# Mutational analysis of a minibinder against a bacterial patch repair endonuclease

The site on this bacterial DNA mismatch endonuclease (patch repair protein) posed a problem of mixed chemistry. Acidic side chains lay along one helix, arginines and nonpolar residues along another, and a short hydrophobic strand also presented its backbone. A binder had to cover the nonpolar surface while accommodating charges of both signs.

Target sequence: MEPLETTPAVRARMSKQSSRDTQVELALRRALYAAGLRYRVHRRPVRGVRREADIVFVSARVAVFVDGCFWHGCPEHATWPKRNAEFWRTKIEGNRSRDLDTDTRLAEAGWLAVRVWEHESAEAAAERVRAVVELRRAAH

Starting binder sequence: MRKALLEIIIQYVSQGYNYFREKVRKSGGKLSPEDRKRMRRVLRRYIREIEELIRRLERLERR

The binder had two helices and 63 residues, so every residue cited here with a number of 100 or above belongs to the target. All structures and outcomes were computational predictions, and none was measured in a laboratory. Each mutant was built from and compared with the current lead, initially the starting binder.

## Gln15 to Ile and Val42 to Phe

The complex bearing Gln15 to Ile and Val42 to Phe was predicted to be much looser than that of the current lead. Gln15 had hydrogen-bonded to the backbone of target Ala113, whereas isoleucine, which has no polar side-chain group, only rested against Asp103. Phe42 kept valine's contact with Ala107 but lost Glu108. Either the missing bond or the added bulk could have been responsible.

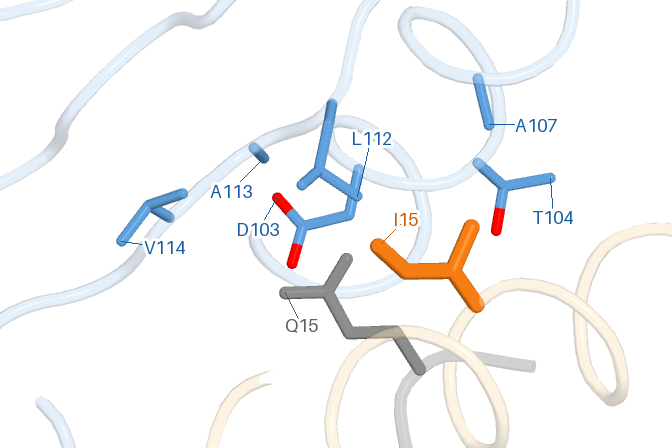
Gln15 to Ile near target Asp103, Leu112 and Ala113, with the old side chain in gray, the new in orange and target residues in blue. In every panel, a dashed line is a polar contact in that particular model; some don't hold up in repeat predictions, and the text doesn't count them.

## Glu22 to Asn and Glu49 to Asp

Glu22 to Asn with Glu49 to Asp left predicted complex formation essentially unaffected. Asn22 stayed against target Leu100 and added a hydrogen bond to Thr104. The shorter Asp49 preserved the salt bridge to Arg136 and also touched Leu135. The added contacts brought no net benefit, and the lead was retained.

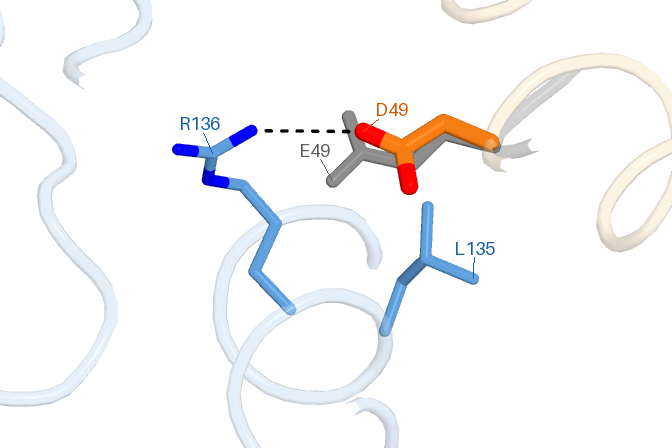
Glu49 to Asp beside target Leu135 and Arg136.

## Gln11 to Asn and Glu49 to Asn

Gln11 to Asn with Glu49 to Asn severely impaired predicted binding, and the mutant could not be placed reliably on the target. Gln11 had only grazed the target strand and Arg128, while Glu49 had paired with Arg136. Since aspartate had been tolerated at position 49, loss of the charge was a plausible cause, although Asn11 could not be excluded.

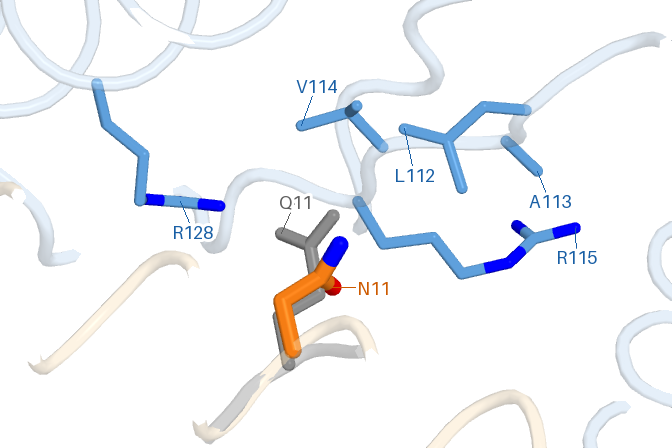
Gln11 to Asn near target Leu112 through Arg115 and Arg128.

## Glu7 to Asp, Lys26 to Leu and Ile47 to Ser

In the model, Glu7 to Asp, Lys26 to Leu and Ile47 to Ser left the interface about as strong as before. Either acid at position 7 brushed target Arg128, and neither residue at position 47 engaged the target. Leu26 gave up the salt bridge to Asp101, which therefore appeared dispensable in this combination. The mutations were not kept.

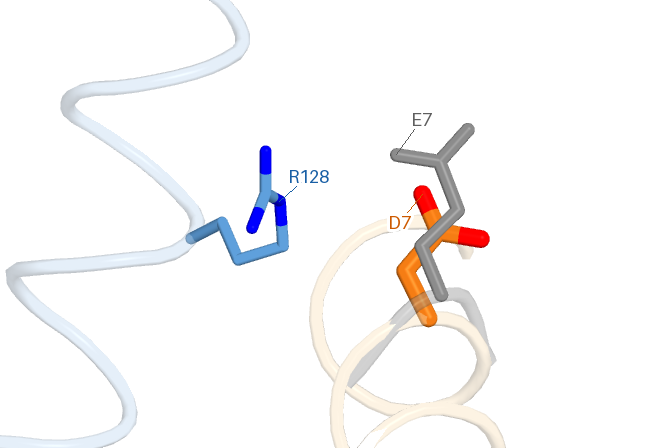
Glu7 to Asp beside target Arg128.

## Gln11 to Leu and Gln15 to Arg

Predicted affinity declined with Gln11 to Leu and Gln15 to Arg. Leu11 lightly touched target Leu112 and Ala113. Arg15 kept the backbone bond to Ala113 and formed a salt bridge with Asp103, but brought its positive charge near Arg115. The binder also shifted, gaining contacts at Leu135 and Arg136 while losing its hold on Glu127 and the hydrogen bond from Tyr19 to Glu108. The repulsion and displacement may have outweighed the new ion pair.

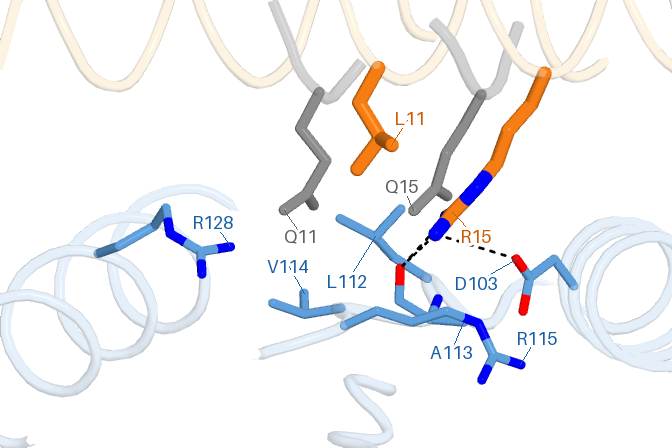
Gln15 to Arg and Gln11 to Leu near target Asp103, Ala113 and Arg115.

## Ile8 to Met and Glu52 to Phe

For Ile8 to Met with Glu52 to Phe, the prediction was worse binding. Met8 retained target Arg128 and Val132 but exchanged Ala131 for Val114. Phe52 remained on Leu135 and reached Ala139, and binder Gln11 gained a hydrogen bond to the Arg115 backbone. These mostly added contacts did not explain the decline.

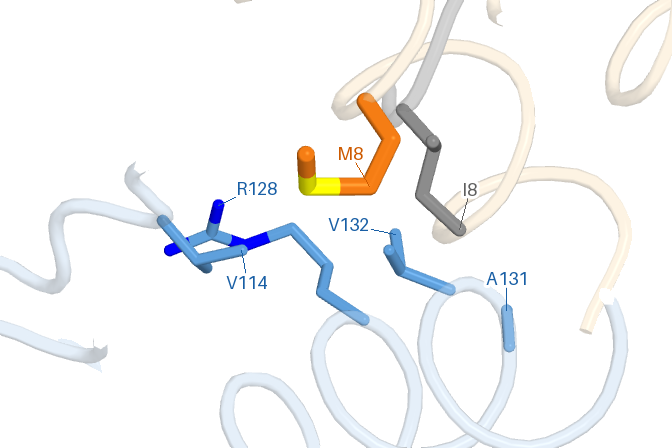
Ile8 to Met among target Val114, Arg128, Ala131 and Val132.

## Ala4 to Ile, Arg38 to Asp and Arg45 to Ile

With Ala4 to Ile, Arg38 to Asp and Arg45 to Ile, the complex was expected to be far looser, and no dependable binding geometry emerged. Ala4 had sat against target Glu127, Arg38 had lain along Glu108, and Arg45 had hydrogen-bonded to the Ala107 backbone. Crowding at position 4, repulsion between Asp38 and Glu108, and loss of the hydrogen bond were all possible causes.

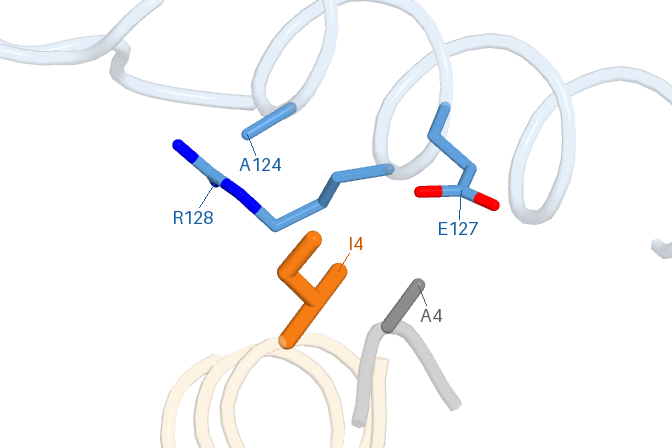
Ala4 to Ile near target Ala124, Glu127 and Arg128.

## Ile8 to Ala and Glu49 to Asp

Ile8 to Ala with Glu49 to Asp was predicted to favor complex formation, and this mutant became the current lead. Ile8 had been in contact with target Arg128, Ala131 and Val132, whereas alanine only skimmed Arg128 and Val132. Asp49 again combined the Arg136 salt bridge with contact to Leu135, while binder Met1 lost its backbone bond to Glu127. A smaller residue at position 8 may have let the helix settle more comfortably, but neither mutation was tested alone.

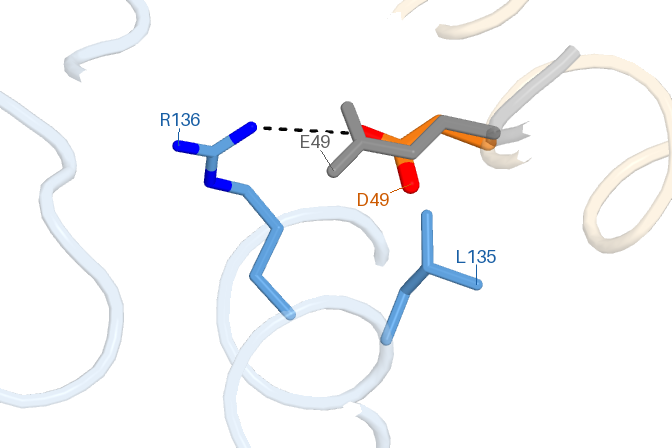
Glu49 to Asp with target Leu135 and Arg136.

## Asn18 to Thr and Arg41 to Leu

Asn18 to Thr with Arg41 to Leu impaired modelled binding. Thr18 touched target Leu100 as asparagine had, and Leu41 lost only a marginal contact with Glu108. The contacts offered little explanation, although removing a positive charge near an acidic target helix may have weakened longer-range attraction.

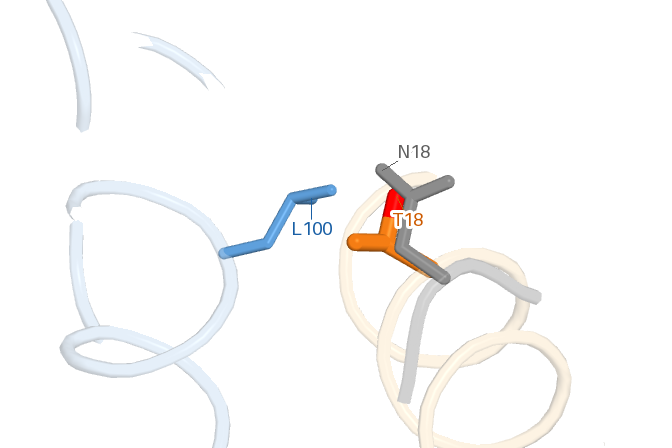
Asn18 to Thr beside target Leu100.

## Leu5 to Ala and Tyr19 to Asn

The model indicated that Leu5 to Ala with Tyr19 to Asn greatly weakened the interface, leaving the binder's position uncertain. Leu5 had scarcely reached target Ala131. Tyr19, however, had covered Thr104, Ala107 and Glu108 and hydrogen-bonded to Glu108. Asparagine offers neither that surface nor that reach, making it the likelier cause, though Leu5 may also have supported the binder's fold.

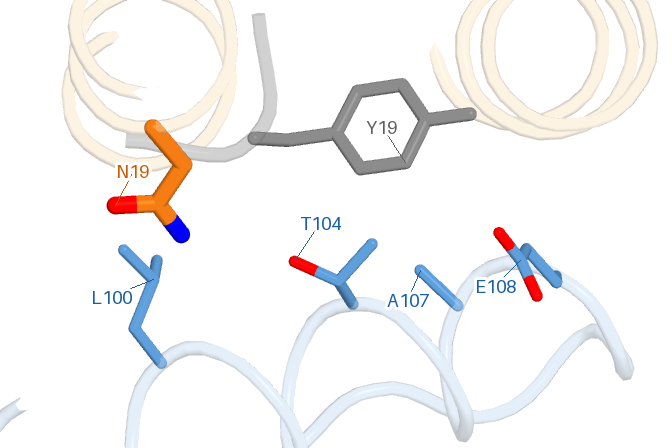
Tyr19 to Asn near target Thr104, Ala107 and Glu108.

## Lys23 to Pro and Val42 to Arg

Computed affinity fell sharply with Lys23 to Pro and Val42 to Arg, and no credible complex was obtained. Lys23 had lain against target Thr104 and formed a salt bridge with Glu108. Proline removed that charge and tends to disrupt helices. Arginine, like the earlier phenylalanine, may have been too large for the space that Val42 occupied against Ala107 and Glu108.

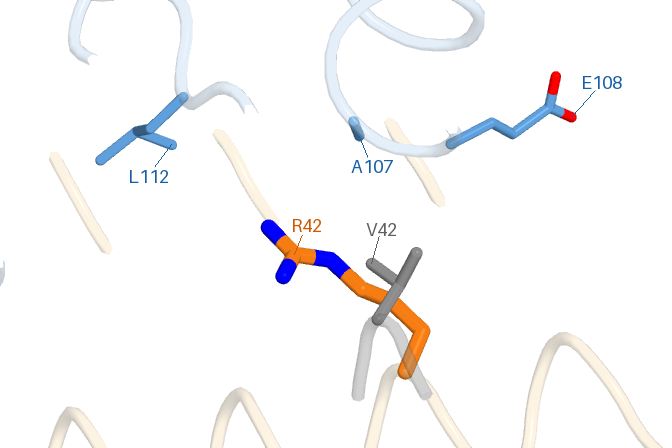
Val42 to Arg near target Ala107, Glu108 and Leu112.

## Met1 to Ser, Ile47 to Ser and Leu60 to Ala

Better binding was predicted for Met1 to Ser, Ile47 to Ser and Leu60 to Ala, and all three were carried forward. Ser1 hydrogen-bonded to target Glu127, which methionine had only grazed. Positions 47 and 60 made no lasting contact with the target before or after. Binder Gln15 drew against Asp103 and Leu112, while Gln11 lost a hydrogen bond to Arg128. The serine bond was the most direct explanation, but indirect effects remained possible.

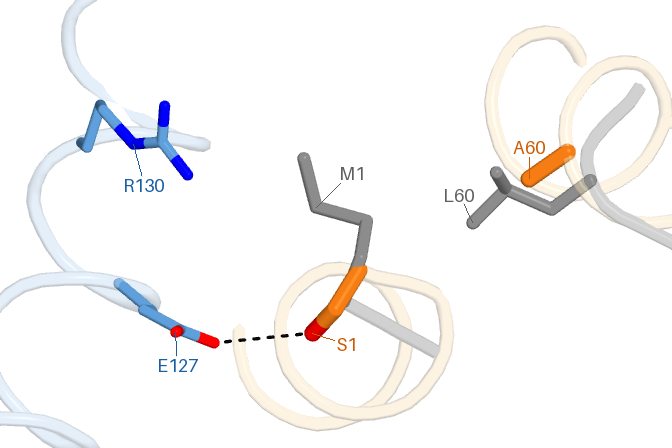
Met1 to Ser and Leu60 to Ala, with target Glu127 and Arg130.

## Gln11 to Ser, Tyr12 to Phe and Arg56 to Glu

The complex carrying Gln11 to Ser, Tyr12 to Phe and Arg56 to Glu was modelled as much looser. In the current lead, Gln11 had bonded to the target Ala113 backbone and touched Val114, and serine did neither. Phe12 retained Leu112 and Val132 but lost Leu135 and, lacking a hydroxyl, the hydrogen bond to Arg136. Glu56 left Leu135, and binder Gln15 disengaged from Asp103. The losses were too widespread to assign to one mutation.

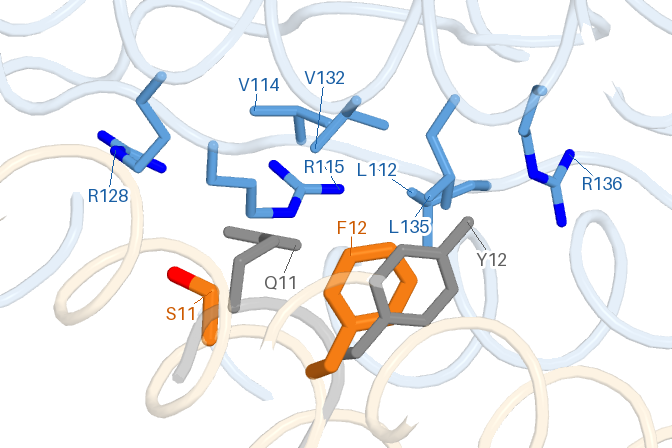
Tyr12 to Phe and Gln11 to Ser near target Leu112, Val114, Leu135 and Arg136.

## Leu5 to Phe and Leu53 to Gln

Leu5 to Phe with Leu53 to Gln strongly disfavored complex formation in the prediction. Phe5 remained at the fringe of target Ala131, Gln53 still touched Leu135, and binder Tyr12 lost Val132. Such small contact changes did not account for the size of the effect. A polar amide may have suited Leu135 poorly, or replacing the leucines may have disturbed the binder's own packing.

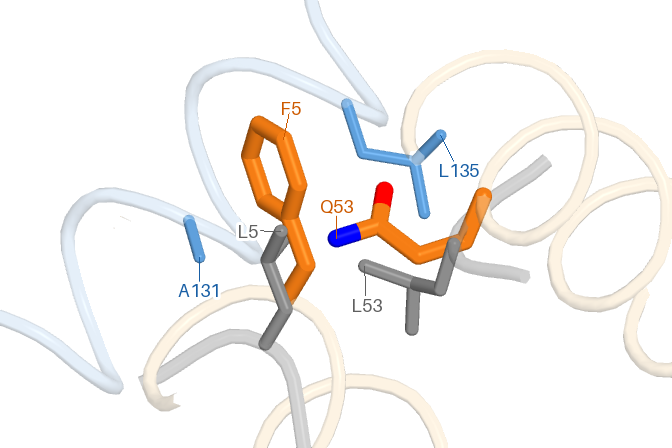
Leu53 to Gln and Leu5 to Phe near target Ala131 and Leu135.

## Ala4 to His, Arg45 to Asn and Asp49 to Ala

Ala4 to His, Arg45 to Asn and Asp49 to Ala together reduced predicted binding. His4 stayed against target Glu127, but binder Ser1 lost its bond to that residue. Asn45 no longer reached the Ala107 backbone or Gly110, and Ala49 could not pair with Arg136. The loss of these polar anchors probably contributed, consistent with earlier mutants lacking Arg45 or an acid at position 49.

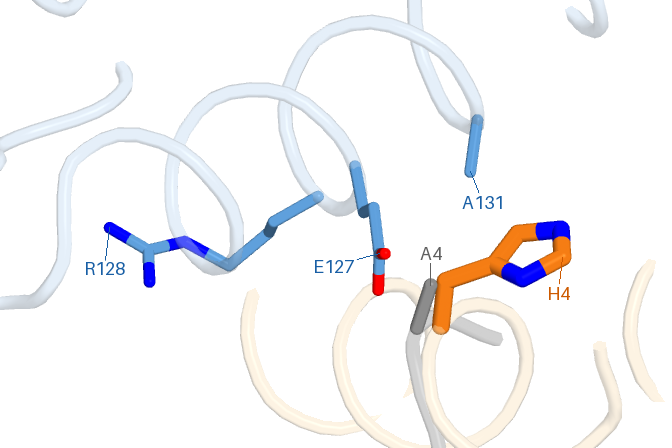
Ala4 to His near target Glu127, Arg128 and Ala131.

## Glu7 to Asp and Gln11 to Leu

According to the model, Glu7 to Asp with Gln11 to Leu strengthened the interface, and the mutant became the current lead. Asp7 remained against target Arg128. Leu11 gave up the bond to the Ala113 backbone but kept contact with Val114, and binder Gln15 lost packing against Asp103 and Leu112. A better nonpolar match with Val114 may have compensated. Leucine had earlier appeared in a poorer mutant, but alongside Arg15 and in a different background, so its value may have depended on context.

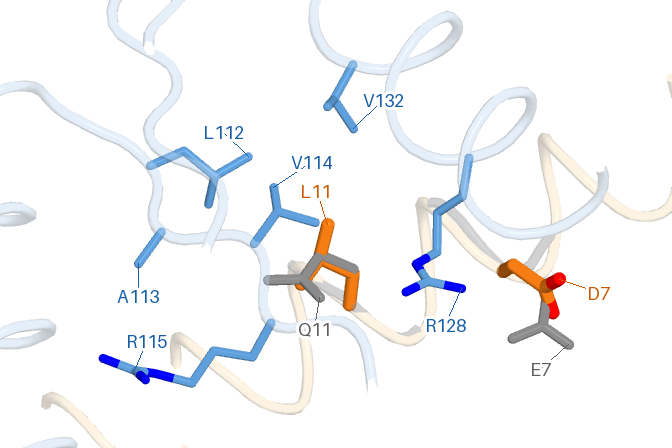
Gln11 to Leu and Glu7 to Asp near target Ala113, Val114 and Arg128.

## Tyr19 to His, Glu22 to Ser and Tyr46 to Ala

Expected affinity dropped steeply with Tyr19 to His, Glu22 to Ser and Tyr46 to Ala. His19 kept the hydrogen bond to target Glu108 but lost Ala107, Ser22 lost Leu100, and Ala46 lost slight contacts with Ala107, Trp111 and Leu112. Binder Gln15 also lost its hydrogen bonds to Asp103 and the Ala113 backbone. The smaller side chains may have left this region underfilled and allowed Gln15 to move.

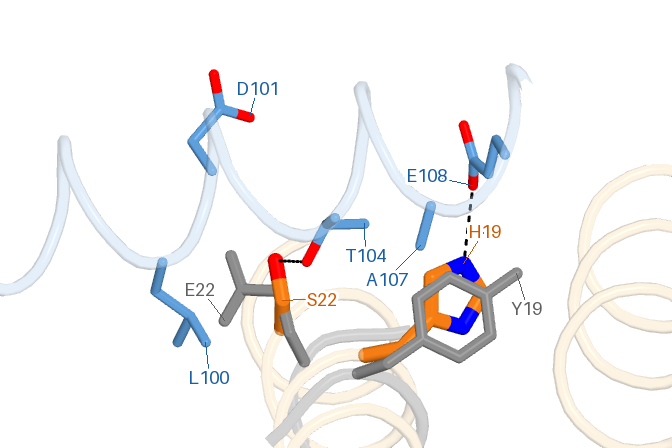
Tyr19 to His and Glu22 to Ser near target Leu100, Thr104, Ala107 and Glu108.

## The final design and the preferences of the site

The best design combined Met1 to Ser, Glu7 to Asp, Ile8 to Ala, Gln11 to Leu, Ile47 to Ser, Glu49 to Asp and Leu60 to Ala. It was predicted to bind far better than the starting binder, with a confidently modelled interface, although the Ser1 hydrogen bond was not evident in the final complex.

Final binder sequence: SRKALLDAIILYVSQGYNYFREKVRKSGGKLSPEDRKRMRRVLRRYSRDIEELIRRLERAERR

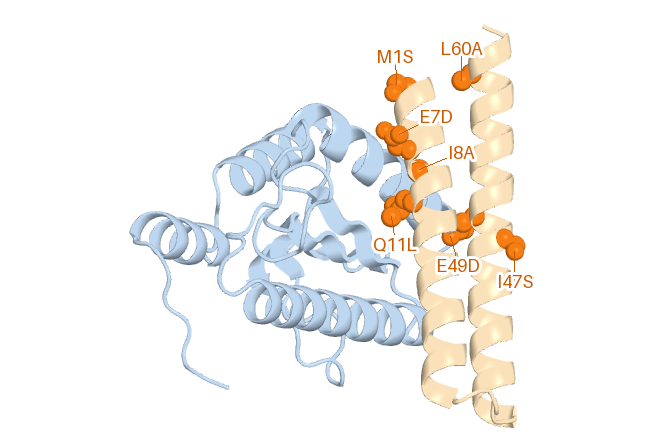
The whole final complex, with the target in pale blue, the binder in pale orange and side chains that differ from the start as orange spheres.

Because mutations were always combined, preferences at single positions remained inferences. Along the acidic target helix, the predictions favored Tyr19 covering Thr104 and Ala107 and bonding to Glu108, with positive Lys23 and Arg38 nearby and a compact Val42. They also favored side chains able to hydrogen-bond to the target backbone, namely Gln15 at Ala113 and Arg45 at Ala107.

Over the strand and the other helix, the predictions favored nonpolar Leu11 against Val114, Tyr12 spanning Leu112 and Leu135 with its hydroxyl at Arg136, an acid at position 49 for Arg136, and Leu53 against Leu135. Small residues suited positions 4 and 8. The changes to avoid, judging from the mutants predicted to bind worse, were added bulk at positions 4 and 42, smaller residues at 19, isoleucine or arginine at 15, proline at 23, an acid at 38, and loss of Arg45 or the negative charge at 49.